Mutating a minibinder against bacterial NAD(P)H-hydrate dehydratase

The site on bacterial NAD(P)H-hydrate dehydratase mixes nonpolar side chains, charged groups and strand edges with backbone hydrogen bonds on offer. A binder has to cover the nonpolar surface while leaving the polar groups a partner or access to water.

Target sequence: MGPGLGLHRYELVKTCLQSKWPLVLDADALTLLAEHSAECESLLKARESTPTVLTPHPKEAARLLGTSVEEVESDRFAAVQKLSERFHCYLVLKGKGTCIRGPKGPTFVISQGDSGLAKGGSGDLLSGILGAILLQGMTAQQAILLSVYLHGRASELLTQRTGTARSSLPSEIACELSTALKELEP

Starting minibinder, 89 residues: GSSFKTVKLKVEVYDDDGAEDVEFNVPDFEEFLEKQLEFFEKLKEIQNSDDDEDDIEELLELLEEQEEFLEKYNGDGEPYAPAIVLNFG

Predicted structure:
Amino acid sequence: MGPGLGLHRYELVKTCLQSKWPLVLDADALTLLAEHSAECESLLKARESTPTVLTPHPKEAARLLGTSVEEVESDRFAAVQKLSERFHCYLVLKGKGTCIRGPKGPTFVISQGDSGLAKGGSGDLLSGILGAILLQGMTAQQAILLSVYLHGRASELLTQRTGTARSSLPSEIACELSTALKELEP
Amino acid sequence: GSSFKTVKLKVEVYDDDGAEDVEFNVPDFEEFLEKQLEFFEKLKEIQNSDDDEDDIEELLELLEEQEEFLEKYNGDGEPYAPAIVLNFG
Repeated sequence: MGPGLGLHRYELVKTCLQSKWPLVLDADALTLLAEHSAECESLLKARESTPTVLTPHPKEAARLLGTSVEEVESDRFAAVQKLSERFHCYLVLKGKGTCIRGPKGPTFVISQGDSGLAKGGSGDLLSGILGAILLQGMTAQQAILLSVYLHGRASELLTQRTGTARSSLPSEIACELSTALKELEP
Repeated sequence: GSSFKTVKLKVEVYDDDGAEDVEFNVPDFEEFLEKQLEFFEKLKEIQNSDDDEDDIEELLELLEEQEEFLEKYNGDGEPYAPAIVLNFG
């Protein structure tokens, strides 16, 4: 990111960090967080009662930690613990067996999903599901677990219906979200 | 009321305890999930408009508008609020 464009996008990130609303940061927002980590840590600490969720893949997590992808992958549980504690937020470390940890408590693993999630736009869909479900009607931890589960399960349901995970589109996966939710009802 | 359902989700816990069942109430989100995803698309359009000096103001207006929409689902507890999603790049 160039200095002028990066500064404008960082101003947007900073304004959101200072807002009253729950916040999900993904993609280049995480890059900006890493580039401005000292200020962002302070702003995130001030949001302690308002949920913030970071959704890095391993390379983004490594950048946030100031370490290598290899170190993150060698112990993904240590990575999510360090990130959640340093930034006072919820972490979704994406990968096979997505790791989820809040600022306190245990690390959860959600294994639902198939290779249909490997396509472009899948991360955008997950972020949208998180944004839609991260409501005060349930705890942030519950909302995040449900969102990651529904995203992965919806892809599995689409694969079951089409017979293949090849080129599953995020819009098609989104159409399976209600079915995935209904499966969880008693 | 009848707009809430109890669901059970089995989740693995890696702090040496193995698998754990997590139970929670899920509001019946089916009808407004599409509305929430439409809100996310509008939010994405605003955050990807790099050179618009009004983009922060547009974001805040969109969030307040969405908060008003969510009031339909409020009970006597804490009001529902939208989450901001920043995923540009």

The binder pairs its first and third strands with strands of the target and lays two helices against the surrounding surface. Each variant is made from the current lead, the best design so far. All structures and outcomes here are computed predictions, and none has been measured in an experiment.

Leu9Gln/Tyr14Val changes the binder's first strand and the loop after it. Leu9 rests on target Leu145 and Tyr149, while Tyr14 touches target Phe77 and makes a backbone hydrogen bond with Thr107. Predicted binding is about the same, so the starting design remains the current lead. Gln9 keeps both neighbours and hydrogen bonds to the Leu145 backbone, and Val14 retains Phe77 and the backbone pairing. These preserved contacts may explain why the pair is tolerated.

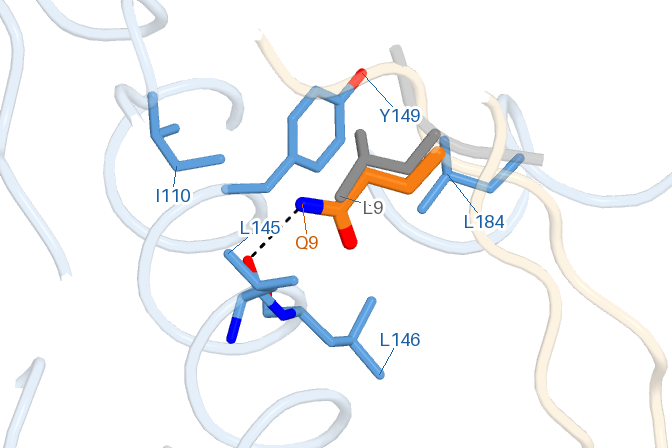
Leu9Gln, with the old side chain in gray, the new one in orange, and target residues including Leu145 and Tyr149 in blue. The close-ups each come from a single predicted structure, whose polar contacts are dashed; the text goes by what most predictions agree on, which may be fewer bonds.

Gln47Val replaces a residue in the binder's first helix that only grazes target Leu12. The mutation is predicted to strengthen binding, and the variant becomes the current lead. Val47 settles against Leu12, probably because a compact hydrocarbon suits a leucine neighbour better than a flexible amide does.

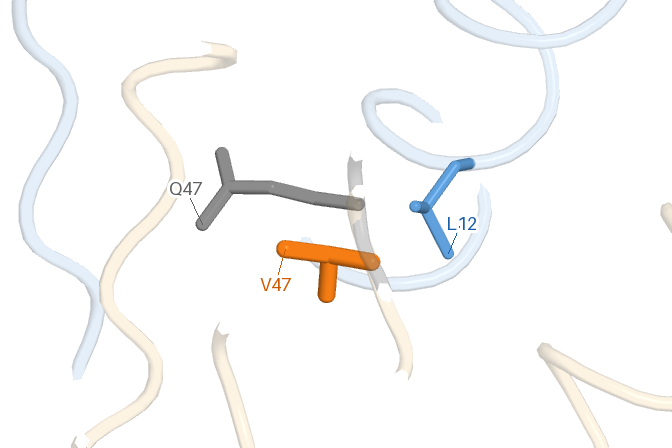
Gln47Val beside target Leu12.

Lys44Val/Ala83Val alters a first-helix lysine, which has no stable target contact in the current lead, and a loop alanine lying on target Pro22 and Leu134. Predicted binding is stronger, and both mutations are carried forward. Val44 also lacks a steady partner, whereas Val83 keeps the alanine's contacts and adds target Gly131. Fuller packing at position 83 is a plausible cause, but neither mutation is tested alone.

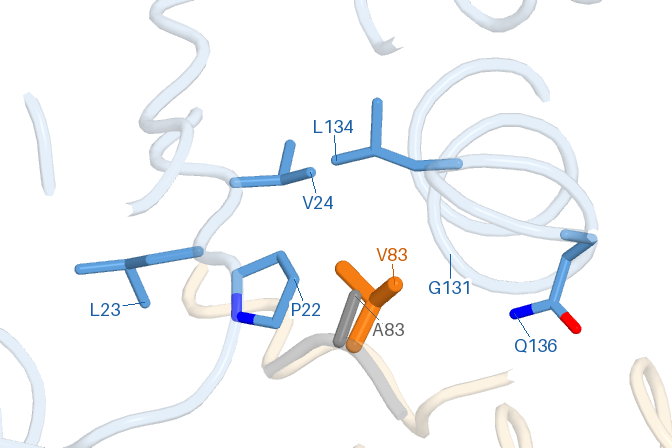
Ala83Val among target residues including Pro22, Gly131 and Leu134.

Tyr80Ile falls in the loop before the binder's third strand, where the tyrosine covers target Gln136 and Gly137. It is predicted to weaken binding and is dropped. Ile80 reaches Gln136 but not Gly137, which suggests that a flat ring covers this stretch better than a shorter, branched chain.

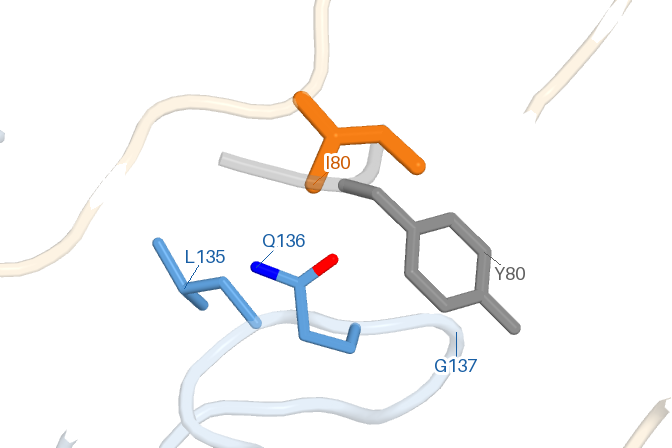
Tyr80Ile with target Leu135, Gln136 and Gly137.

Tyr14Pro returns to the binder residue that touches target Phe77 and Thr107 and pairs with the Thr107 backbone. Predicted binding is essentially unchanged, and the current lead stays. Proline, which has no amide hydrogen, gives up the hydrogen bond but lies against target Phe77 and Val109. That packing may offset the loss.

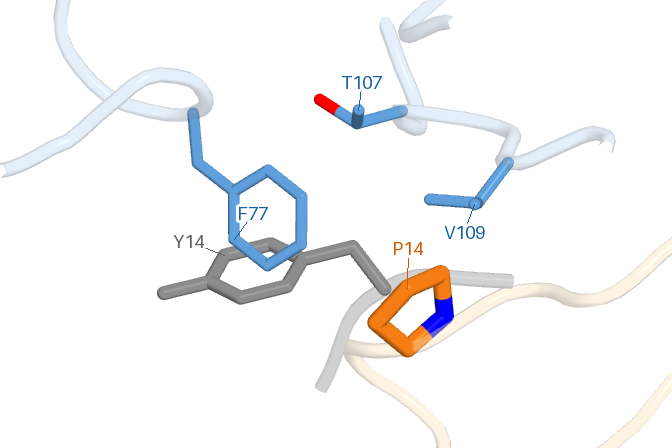
Tyr14Pro with target Phe77, Thr107 and Val109.

Leu63Tyr, in the binder's second helix, replaces a leucine that leans on target Trp21. Predicted binding is much weaker, so the leucine stays. Tyr63 still touches Trp21, and a few distant contacts shift, including the loss of binder Val7 against target Glu185. The larger ring may disturb how the binder sits, though the contacts do not explain so large a drop.

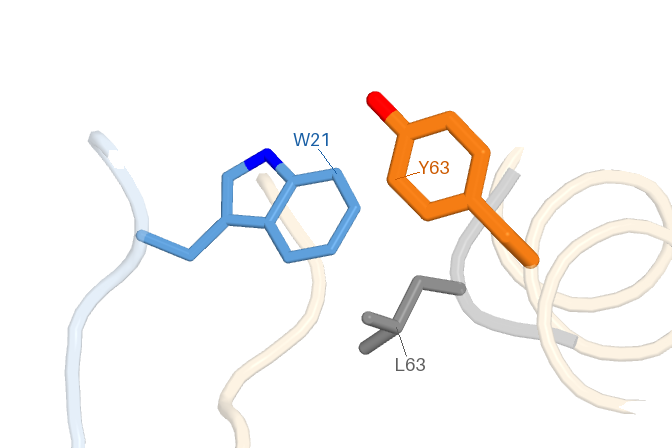
Leu63Tyr beside target Trp21.

Pro82Glu/Val85Asp introduces two acids in and just before the binder's third strand. Pro82 contacts target Trp21, and Val85 sits against target Val24 and Ser127. The pair is predicted to weaken binding greatly and is set aside. The variant cannot be placed on the target with confidence, so its contacts are unknown. Burying charge against nonpolar surface is a likely cost, and either mutation or both could be responsible.

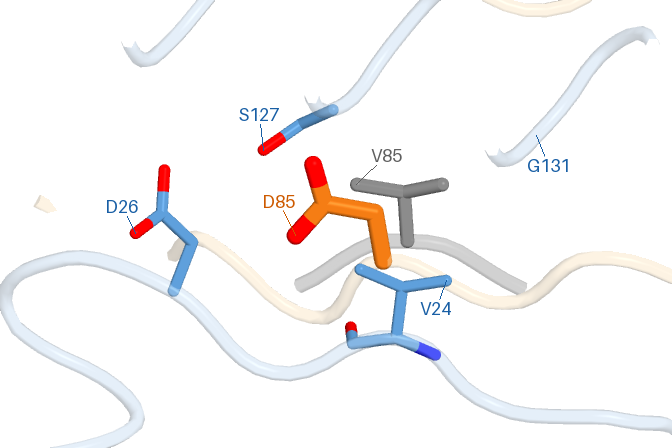
Val85Asp, overlaid on the earlier design's pose, with target Val24, Asp26, Ser127 and Gly131.

Glu67Gln neutralises a second-helix residue that forms a salt bridge with target Lys20. Predicted binding holds about level, and the mutation is not adopted. Gln67 lies against target Trp21 instead. The salt bridge may be worth little in competition with water, or the new contact may compensate.

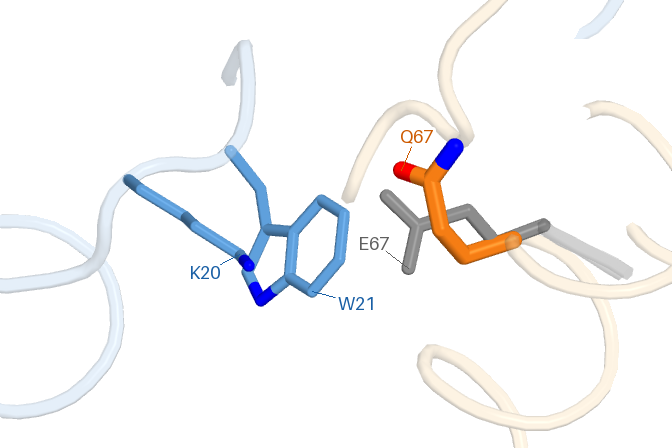
Glu67Gln with target Lys20 and Trp21.

Leu63Arg/Ala81Leu changes the binder leucine on target Trp21 and a loop alanine whose backbone hydrogen bonds to target Gln136. Predicted binding is far weaker, and neither is kept. Arg63 still meets Trp21, but the salt bridge from binder Glu67 to target Lys20 disappears. Leu81 touches target Pro22 and loses the hydrogen bond. Positive charge near Lys20 and extra bulk in the loop could both contribute.

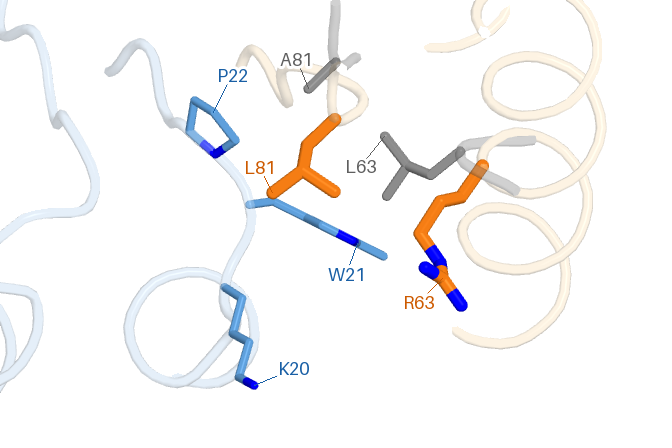
Leu63Arg/Ala81Leu with target Lys20, Trp21 and Pro22.

Glu23Pro/Leu59Phe involves the binder's second strand and second helix. The Glu23 backbone hydrogen bonds to target Gln142, and Leu59 is only just within reach of target Leu12 and Cys16. Together the mutations are predicted to weaken binding sharply, and the current lead stands. Phe59 makes fuller contact with both residues, but Pro23 loses the hydrogen bond, and binder Lys8 no longer pairs with target Leu184. Proline may distort the strand, or the ring may crowd the helix.

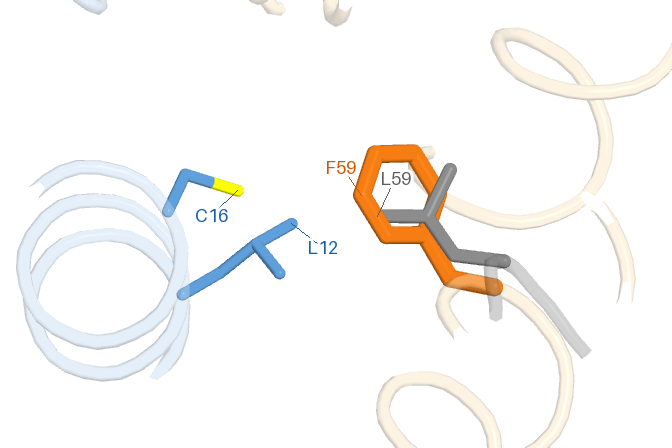
Leu59Phe with target Leu12 and Cys16.

Glu78Lys/Leu86Ala reverses a loop charge and shortens a third-strand side chain. Binder Glu78 lies on target Gly137 and Met138, while Leu86 sits among target Leu12, Val13, Cys16, Leu23 and Leu25. Predicted binding is much weaker, and the variant is discarded. Lys78 keeps only Gly137. Ala86 retains its backbone bonds to target Val24 and Asp26 but loses all the side-chain packing. The emptied pocket is a likely cost, although the charge reversal may share the blame.

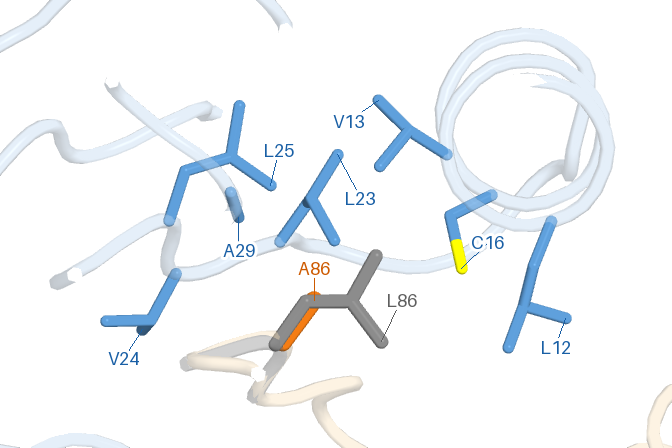
Leu86Ala among target residues including Leu12, Val13, Cys16, Leu23 and Leu25.

Leu86Tyr changes only the binder leucine in that same nonpolar pocket. It is predicted to weaken binding severely and is not kept. Tyr86 preserves the backbone pairing and touches target Leu12, Val13 and Ala29, but leaves Cys16, Leu23 and Leu25. Alongside the alanine variant, this suggests a pocket that suits leucine's size and shape, with backbone pairing alone unable to make up for a poor fit.

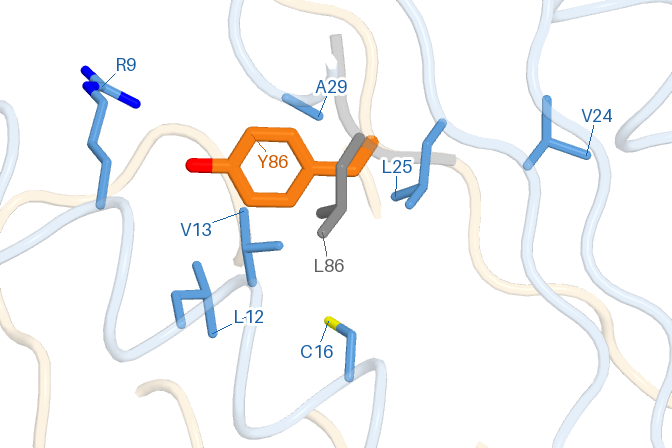
Leu86Tyr among target residues including Leu12, Val13, Cys16 and Ala29.

Ala81His enlarges the binder loop residue whose backbone bonds to target Gln136. Predicted binding is weaker, so alanine remains. His81 keeps that bond and adds target Pro22, while elsewhere binder Val11 leaves target Ile110 and binder Phe40 leaves target Gly128. Both larger residues tried here reach Pro22, perhaps at the expense of the surrounding fit.

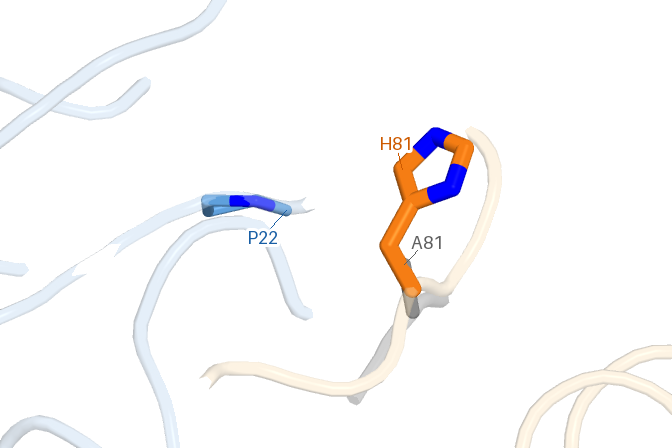
Ala81His beside target Pro22.

Val22Phe enlarges a residue in the binder's second strand that only brushes target Gln142 and Leu145. This is predicted to strengthen binding, and the variant becomes the current lead. Phe22 lies against target Phe108 and Leu145. The ring appears to bridge a gap to nonpolar surface that valine is too short to cover.

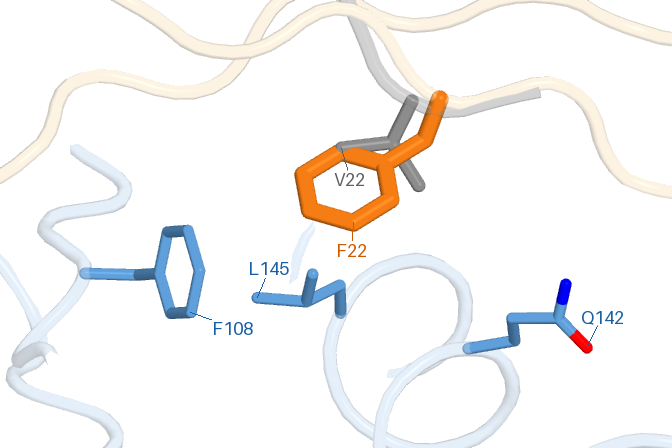
Val22Phe with target Phe108, Gln142 and Leu145.

Phe88Ile, near the binder's C terminus, replaces a ring surrounded by target Arg9, Leu12, Val13, Asp28, Ala29 and Leu32. Predicted binding is weaker, and phenylalanine is retained. Of those neighbours Ile88 touches only Asp28, with which it gains a backbone hydrogen bond as binder Asn87 loses one. Isoleucine probably cannot span the space that the ring fills.

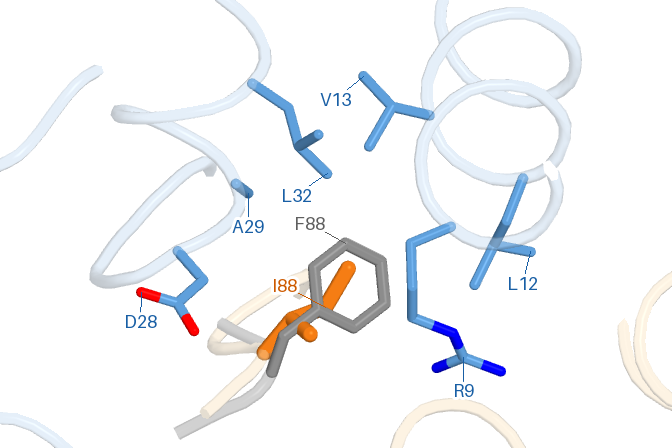
Phe88Ile with target Arg9, Leu12, Val13, Asp28, Ala29 and Leu32.

The best design overall carries Val22Phe/Lys44Val/Gln47Val/Ala83Val. Its predicted binding is much stronger than that of the starting design, and its interface is modelled with confidence.

Final sequence: GSSFKTVKLKVEVYDDDGAEDFEFNVPDFEEFLEKQLEFFEKLVEIVNSDDDEDDIEELLELLEEQEEFLEKYNGDGEPYAPVIVLNFG

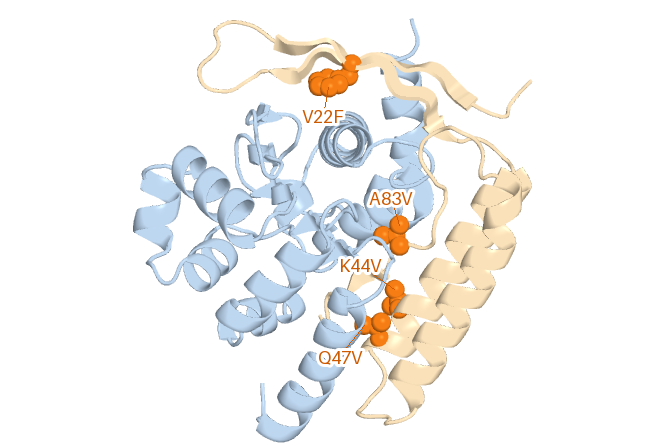
The final complex, with the target in pale blue, the binder in pale orange and the side chains of Val22Phe/Lys44Val/Gln47Val/Ala83Val as orange spheres.

Against this target, the predictions favor paired strands supported by closely fitted nonpolar side chains. Binder Ile84 and Leu86 pair with the backbone of target Val24 and Asp26. Among the residues tried, leucine is preferred at binder position 86 for its pocket, phenylalanine at 88 for its reach, leucine at 63 against target Trp21, and tyrosine at 80 over target Gln136 and Gly137. Marginal contacts can offer room to improve, as with valine at 47 against target Leu12 and phenylalanine at 22 against target Phe108 and Leu145. Valine at 83 is also favored, though only tested together with valine at 44.

Binder positions 9, 14 and 67 tolerate the changes tried. The predictions argue against tyrosine at 63 or 86 and extra bulk at 81. From paired mutations, and so with less certainty about each, they also discourage acids at 82 and 85, arginine at 63, alanine at 86, and proline at 23 combined with phenylalanine at 59.